A nanobody against an ArsR family regulator

How does a protein get a grip on a surface where small alanines and branched hydrocarbon side chains lie beside charged groups and loops? It has to cover the nonpolar parts without stranding polar groups away from water. That is the problem posed by this site on our target, an ArsR family transcriptional regulator from Betaproteobacteria.

Here is the target: MKYVDVTRAILEALAAVHPRGIHAEALAALVSCEEPALRKELWLLKETGAVERSGATEVCITNAAMRTLRRSPPQT

And here is the starting nanobody: QVQLVESGGGSVQAGGSLRLSCAASGSSQPPILTGWYRQAPGKQRELVAAIGTLGSTNYADFVKGRFTISRDNAKNTVYLQMNSLKPEDTAVYYCKATYASRSRPGAVYDYWGQGTQVTVSS

Predicted starting complex, target first:
């Protein structure tokens, strides 16, 4: 089972623990995303400066992306 | 420890409505994600809806606008409003909440409620 907007789900999960990160494997399970698909999504988010790696296995949201999320109310 | 208590299940005729509640206790932090899952006899548990810390929602395709997930932060409670219920919605509904580990950086923990039965008659 998969979320409709995996990108937003990733960013919201990381925002919830900011400034800490989440292990990539745990993030994959949390958003119900297969590891190869998650890796591709994280690569895209890294290219845009929305996430960065922390330590060996953690992914963190950047301060820039936090500011963007705060300005973009959720579509619910 | 975190405890989740579901309520609001019951029996209803097709076309009817129910509102499920999931009350959380035992944590000073909000969850990363809270979701409703369901399991019919002989089937695998499946996601119904989830709500994130910033209020974004996600729904399974079969929901098709019939259900709405919401959160009351003051009560630490997540709701599932279920409208236009169908017999195929009959299942045990479970709440799951995922929290960041306080002691293991990068790790998360899932907590599940005990489930609440929803039965929809033709």
């Amino acid at each position: 089972m998969k979320y409709v907007d995996v990108t937003r789900a990733i960013l919201e999960a990381l925002a919830a623990v900011h400034p800490r990160g989440i292990h990539a494997e745990a993030l994959a399970a949390l958003v119900s995303c297969e590891e190869p698909a998650l890796r591709k999504e994280l690569w895209l988010l890294k290219e845009t400066g929305a996430v960065e790696r922390s330590g060996a296995t953690e992914v963190c949201i950047t301060n820039a992306a936090m500011r963007t999320l705060r300005r973009s109310p959720p579509q619910t | 420890q975190v405890q989740l208590v579901e309520s609001g299940g019951g029996s209803v005729q097709a076309g009817g409505s129910l509102r499920l509640s999931c009350a959380a206790s035992g944590s000073s932090q909000p969850p990363i994600l809270t979701g409703w899952y369901r399991q019919a006899p002989g089937k695998q548990r499946e996601l119904v809806a989830a709500i994130g810390t910033l209020g974004s929602t996600n729904y399974a395709d079969f929901v098709k606008g019939r259900f709405t997930i919401s959160r009351d932060n003051a009560k630490n409670t997540v709701y599932l409003q279920m409208n236009s219920l169908k017999p195929e919605d009959t299942a045990v509904y479970y709440c799951k909440a995922t929290y960041a580990s306080r002691s293991r950086p990068g790790a998360v923990y899932d907590y599940w409620g005990q489930g609440t039965q929803v039965t929809v008659s033709s």

Residues are numbered sequentially along each chain, without an antibody scheme. Structures and outcomes alike are computed, with each change in binding reflecting how a model judges the predicted interface. We compare every trial with the baseline, the best design so far.

We begin with G52F in the binder's CDR2, where Gly52 only grazes the target's Glu12. The mutation is predicted to strengthen binding greatly, and it enters the baseline. Phe52 rests against the target's Tyr3, Ala9 and Glu12, probably filling space that glycine leaves empty. Nearby, binder Thr57 gains hydrogen bonds to the backbone of target Gln75, while binder Leu54 lets go of Glu12.

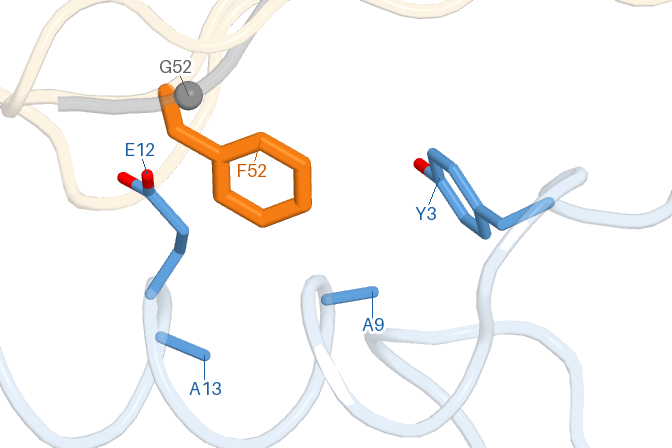
G52F, with the old residue in gray, the new one in orange, and target Tyr3, Ala9, Glu12 and Ala13 in blue. The close-ups each come from a single predicted structure, whose polar contacts are dashed; the discussion ignores those that don't recur across predictions.

The second trial combines L54A and Y59Q in CDR2 with R102F in CDR3. Leu54 lies against target Leu69, Tyr59 has no steady partner, and Arg102 brushes target Arg20. Together the mutations are predicted to diminish binding. The new residues touch the target only lightly, and binder Thr57 loses its bonds to Gln75. Trimming the leucine may remove useful nonpolar contact, though its share cannot be separated.

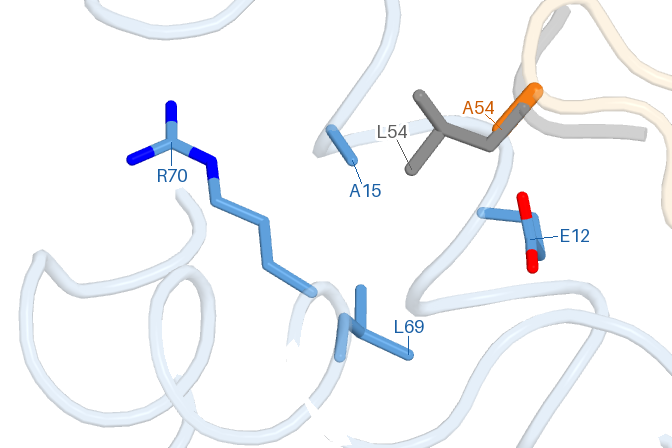
L54A beside target Glu12, Ala15 and Leu69.

Now L54Y alone puts an aromatic ring in place of that leucine on target Leu69. This variant is predicted to bind more weakly. Tyr54 lies against the target's Glu12 and Ala15 instead, and the bonds from binder Thr57 to Gln75 again disappear. Perhaps the loop must shift to accommodate the ring.

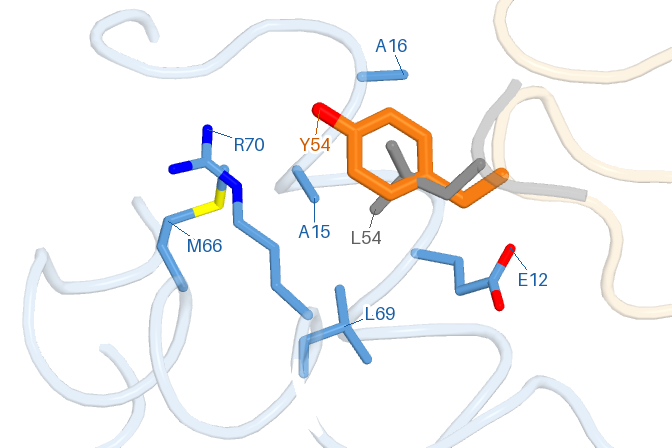
L54Y among target Glu12, Ala15, Ala16 and Leu69.

Next come L54D, N58M and A100W. Leu54 touches target Leu69; Asn58, also in CDR2, meets target Tyr3 and hydrogen-bonds to the backbone of Val4; Ala100 in CDR3 skims target Val17 and Arg20. The set is predicted to destabilize the complex severely, and no reliable pose emerges. A negative charge near target Glu12 and the loss of asparagine's amide are both plausible liabilities.

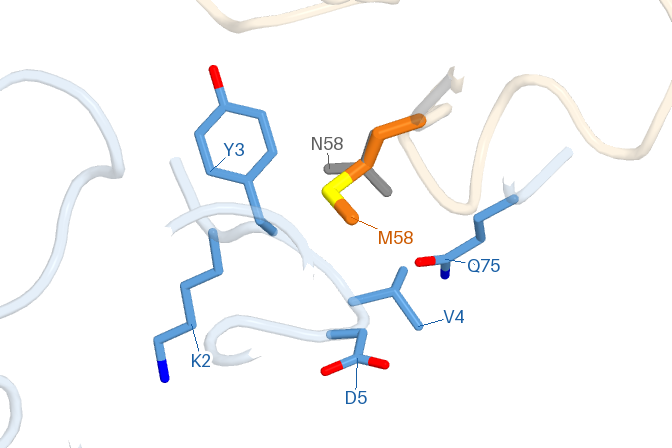
N58M overlaid on the baseline pose, near target Lys2, Tyr3 and Val4.

The fifth trial makes F52N, T57Q and A107L. It changes the ring on target Tyr3, Ala9 and Glu12, the threonine bonded to target Gln75, and a CDR3 alanine just reaching target His23. Binding is predicted to weaken sharply. The nanobody cannot be placed with confidence, so we can only suspect that a small polar amide is a poor substitute for the ring.

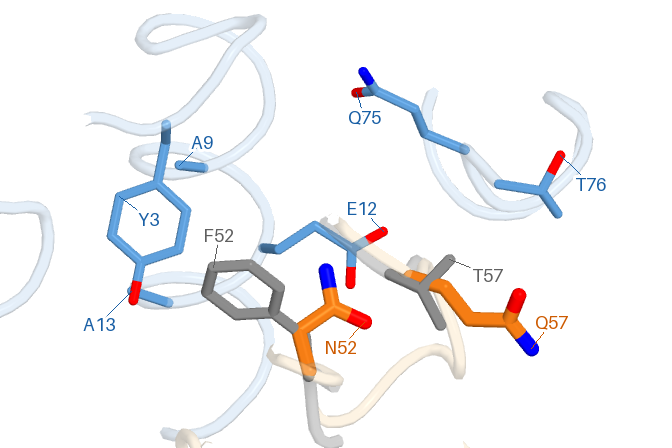
F52N and T57Q overlaid on the baseline pose, with target Tyr3, Ala9, Glu12 and Gln75.

F52S, L54E and S101I replace the same ring, the leucine on target Leu69, and a CDR3 serine whose backbone bonds to target Arg20. They are predicted to diminish binding greatly, again leaving the pose uncertain. Turning two hydrophobic contact residues polar is a likely cause.

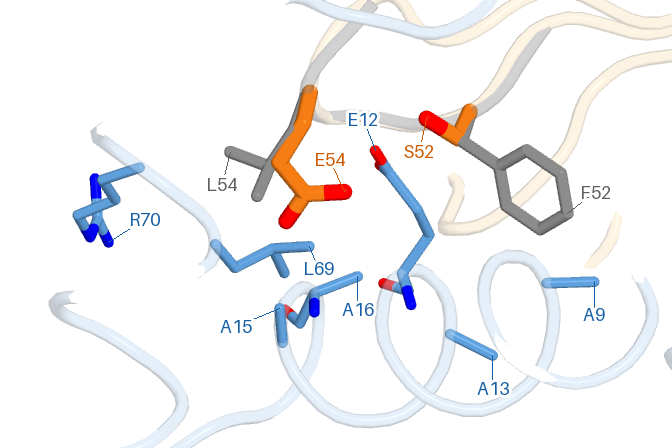
F52S and L54E overlaid on the baseline pose, with target Ala9, Glu12 and Leu69.

Now consider P31K in CDR1, with T57A and A107S. Pro31 has no lasting contact, Thr57 bonds to the backbone of target Gln75 through both its backbone and its side chain, and Ala107 grazes target His23. The combination is predicted to boost binding, and all three mutations join Phe52 in the baseline. Ala57 keeps the backbone bond, while Lys31 and Ser107 only brush the target. Elsewhere, binder Gln29 gains a hydrogen bond to target Arg20, binder Pro30 settles on target Val17, and binder Leu54 returns to target Glu12. The benefit may therefore come from how the loops sit.

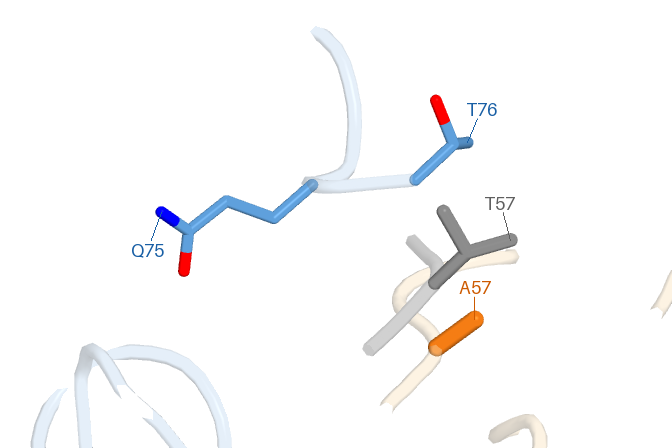
T57A beside target Gln75 and Thr76.

From this baseline we try P30V, L54A and S101G. Pro30 rests on target Val17 and Arg20, Leu54 spans target Glu12, Ala15 and Leu69, and Ser101 now scarcely reaches Arg20. The variant is predicted to bind far more weakly. Gly101 makes a backbone bond to Arg20, but Val30 and Ala54 make only glancing contacts, and binder Gln29 and Gly55 lose their hydrogen bonds. Looser packing in two loops probably outweighs the gains.

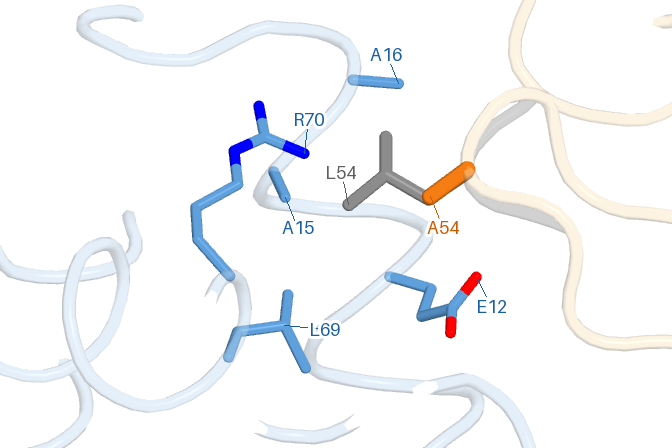
L54A with target Glu12, Ala15, Ala16 and Leu69.

G55E adds a side chain to a CDR2 glycine whose backbone bonds to target Glu12. This single mutation is predicted to destabilize the complex markedly. Glu55 loses that bond and merely skims target Glu12 and Pro74, and contacts slip in CDR1 and CDR3. The two carboxylates may repel, or the loop may need a backbone shape that glycine adopts most easily.

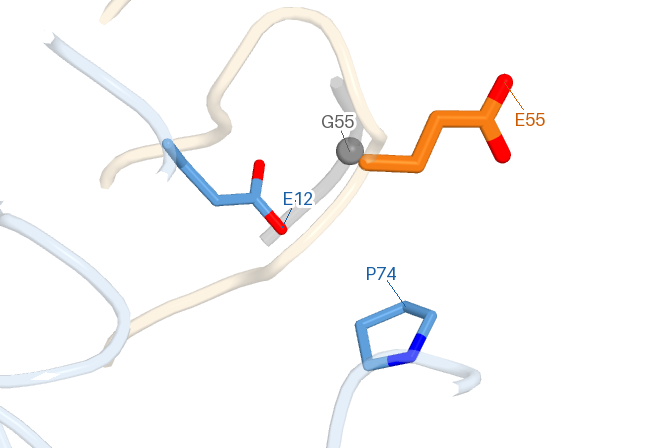
G55E near target Glu12 and Pro74.

A57T restores threonine where alanine pairs backbone to backbone with target Gln75. The reversal is predicted to weaken binding substantially. Thr57 bonds to Gln75 through its side chain, but the backbone pairing goes, along with contacts from binder Gln29, Pro30 and Gly55. This isolates the value of Ala57 in the present baseline. Threonine managed that pairing earlier, so the cost of its branched side chain seems to depend on the rest of the design.

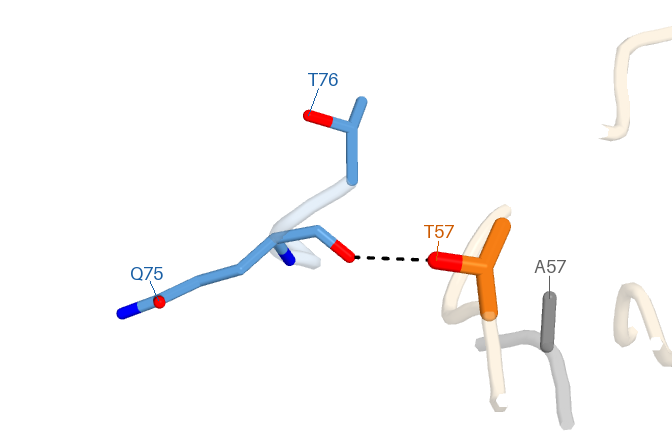
A57T beside target Gln75 and Thr76.

The next trial joins K31P, I32L and L54F. Lys31 brushes target Ala16, its CDR1 neighbor Ile32 covers target Ala13, Ala16, Val17 and Leu30, and Leu54 meets target Glu12, Ala15 and Leu69. Predicted binding diminishes steeply. Phe54 keeps the leucine's partners, but Leu32 retains only Leu30, Pro31 has no steady contact, and binder Gln29 and Pro30 lose contacts too. That pattern suggests trouble in CDR1.

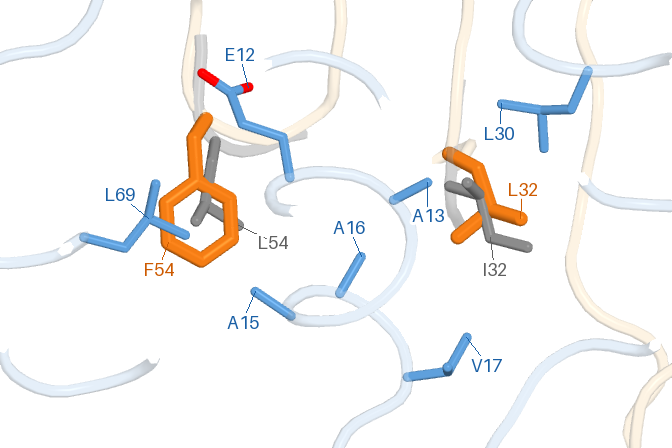
L54F and I32L with target Glu12, Ala16, Val17, Leu30 and Leu69.

We move to P30V with two CDR3 mutations, T98L and P105R. Pro30 sits on target Val17 and Arg20, Thr98 touches target Leu30, and the backbone of Pro105 bonds to target His23. The trio is predicted to destabilize the complex greatly, with no dependable pose to inspect. Removing two prolines may loosen the loops, or the larger leucine may crowd its site.

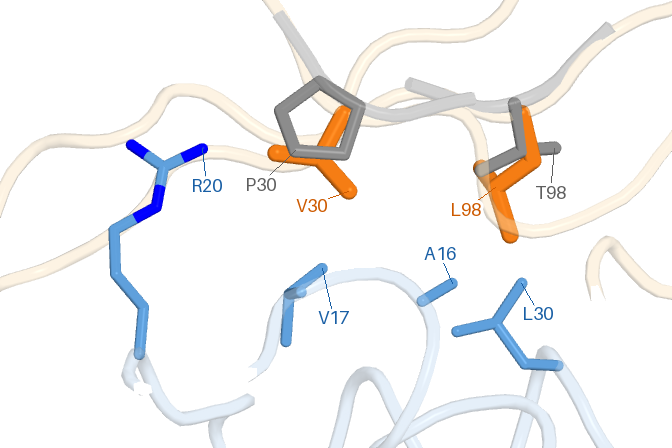
P30V and T98L overlaid on the baseline pose, with target Val17, Arg20 and Leu30.

What about I32L by itself, at the isoleucine covering target Ala13, Ala16, Val17 and Leu30? The nanobody is predicted to bind much more weakly, and its placement becomes uncertain. These side chains are isomers, both hydrophobic, so shape is the likely issue: isoleucine branches next to the backbone, and leucine one carbon farther out.

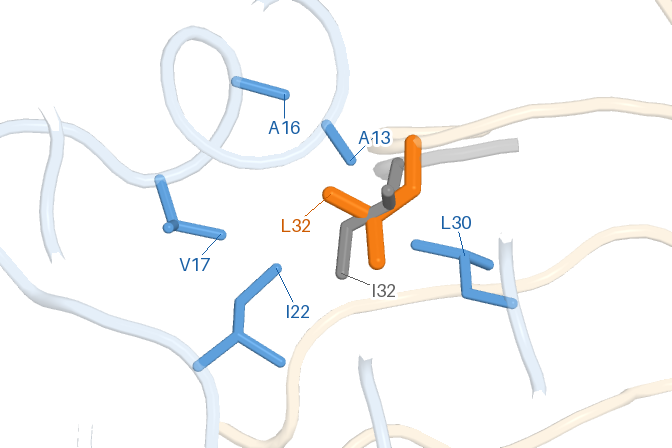
I32L among target Ala13, Ala16, Val17 and Leu30.

Then we have Q29W, F52M and Y59Q. Gln29 bonds to target Arg20, Phe52 contacts target Tyr3, Ala9, Glu12 and Ala13, and Tyr59 grazes target Met1 and Thr76. These mutations are predicted to weaken binding greatly. Trp29 finds no steady partner, Gln59 just reaches Met1, and Met52 keeps the ring's neighbors. The missing hydrogen bond may matter, and a flexible methionine may fill the space less well than a rigid ring.

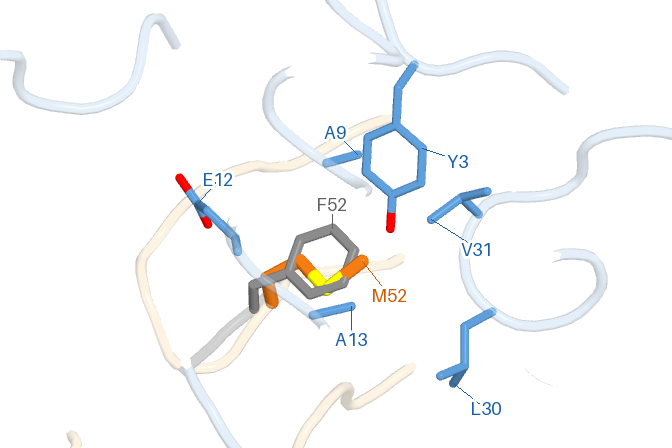
F52M with target Tyr3, Ala9, Glu12 and Ala13.

F52G takes the ring away from target Tyr3, Ala9, Glu12 and Ala13, with no other mutation. It is predicted to diminish binding sharply. Gly52 hardly reaches Glu12, and binder Asn58 loses its bond to the backbone of target Lys2. As in the first trial, filling this space appears to be important.

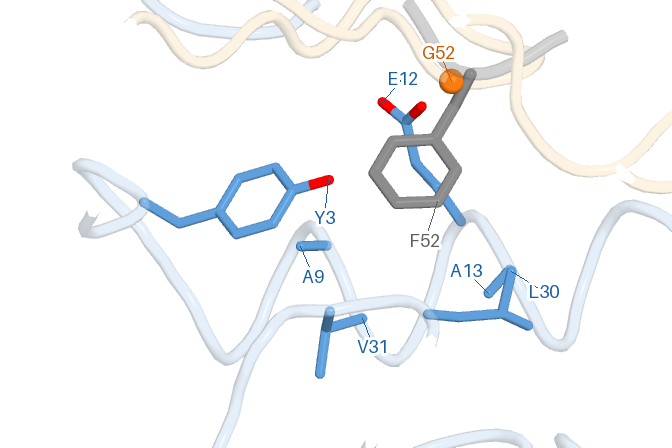
F52G with target Tyr3, Ala9, Glu12 and Ala13.

F52Y, N58Y and G106T come together. Phe52 has the partners just named; Asn58 lies against target Met1 and Tyr3 and bonds to Lys2; Gly106 in CDR3 pairs its backbone with that of target His23. The complex is predicted to be strongly destabilized. Neither new tyrosine packs against Tyr3, and Thr106 bonds to target Arg20, Gly21 and Glu58 instead of His23, which binder Pro105 also releases. The new hydrogen bonds apparently cannot make up for the original fit.

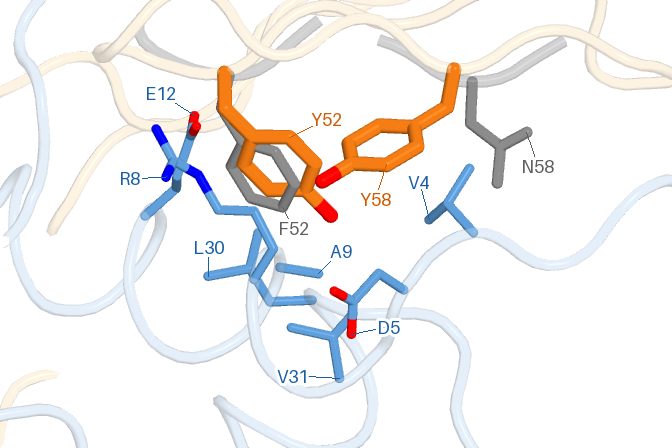
F52Y and N58Y with target Val4, Arg8, Ala9 and Glu12.

Now take S28I and Q29E in CDR1, with Y109V in CDR3. Of the old residues, only Gln29 has a steady contact, its hydrogen bond to target Arg20. Predicted binding is essentially unchanged, and the baseline stays. Glu29 forms a salt bridge with Arg20, while the other two positions remain unengaged. The added attraction may be offset by the cost of stripping water from a charge.

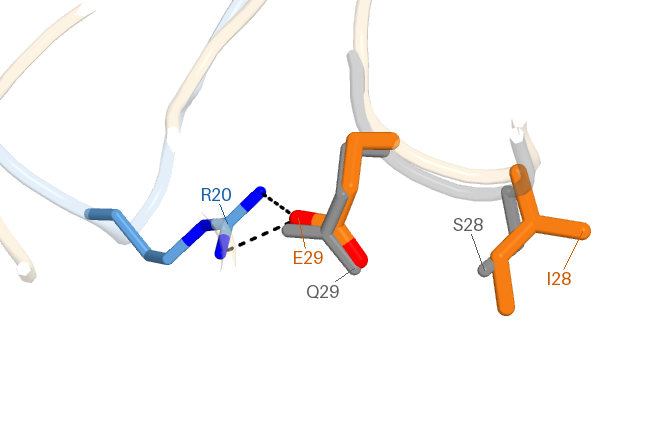
Q29E and S28I with target Arg20.

K31M removes the charge from a binder lysine that lightly touches target Ala16. The mutation is predicted to weaken binding. Met31 touches Ala16 just as lightly, and binder Ser101 gains a backbone bond to target Arg20, so the contacts do not explain this result.

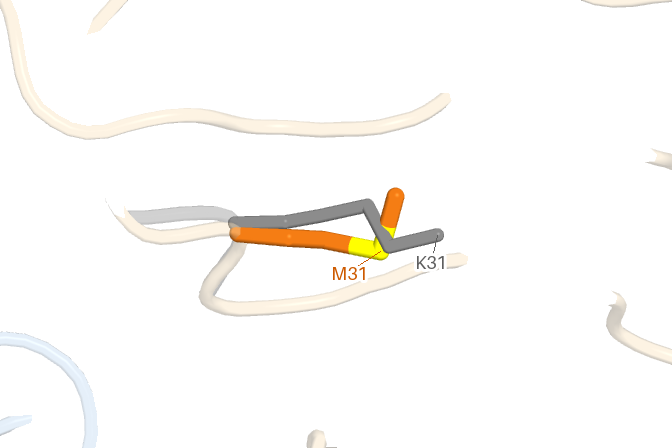
K31M, with no target residue near enough to be drawn.

T98S removes a methyl group from the binder threonine resting on target Leu30. This variant is predicted to bind more weakly. Ser98 only grazes Leu30, and binder Gln29 loses its bond to target Arg20, although binder Ala100 and Val108 gain packing. The methyl group probably supplies a useful nonpolar contact.

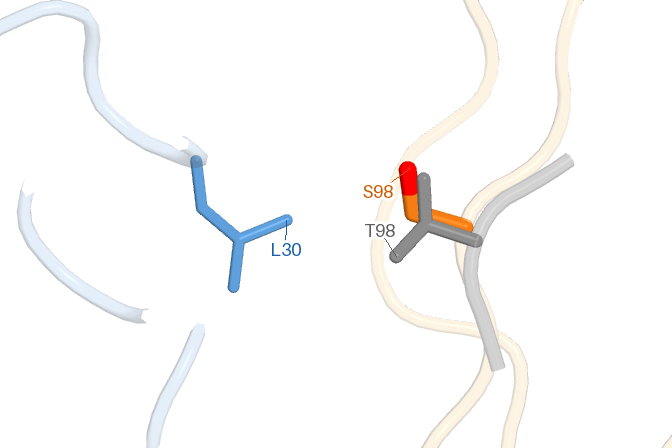
T98S beside target Leu30.

The best design is therefore the one from the seventh trial, carrying P31K, G52F, T57A and A107S. It is predicted to bind far more tightly than the starting nanobody, with a confidently modelled interface.

Its sequence is: QVQLVESGGGSVQAGGSLRLSCAASGSSQPKILTGWYRQAPGKQRELVAAIFTLGSANYADFVKGRFTISRDNAKNTVYLQMNSLKPEDTAVYYCKATYASRSRPGSVYDYWGQGTQVTVSS

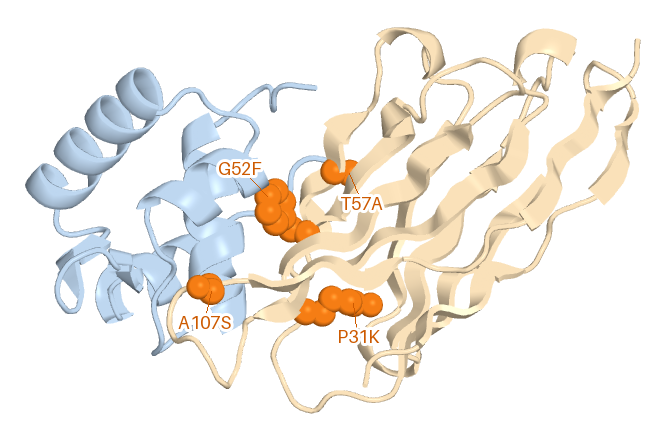
The final complex, with the target pale blue, the binder pale orange, and side chains that differ from the start as orange spheres.

So what does this target want? The predictions favor hydrophobic side chains of particular shapes. Binder Phe52 covers the target's Tyr3, Ala9, Glu12 and Ala13, and binder Ile32 covers its Ala13, Ala16, Val17 and Leu30. Single mutations support both, and they also favor the binder's Leu54 over tyrosine near target Leu69, and its Thr98 over serine against target Leu30.

Around that core, the predictions favor small residues that let the backbone make hydrogen bonds: binder Gly55 with target Glu12, and binder Ala57 with target Gln75. The binder's Pro105 and Gly106 hold target His23, its Pro30 rests on target Val17 and Arg20, and its Asn58 meets the target's N-terminus, though these positions change only in combinations. At binder position 29, either glutamine or glutamate appears able to partner Arg20. At binder position 31, lysine is preferred to methionine for no visible reason.

The predictions argue against shrinking Phe52, placing glutamate at position 55, restoring threonine at 57, or assuming that leucine can stand in for Ile32. Acidic residues at binder position 54 are also suspect, although they are never tried alone. And a new hydrogen bond is not enough reason to keep a mutation, since several variants gain one and are still predicted to bind more weakly.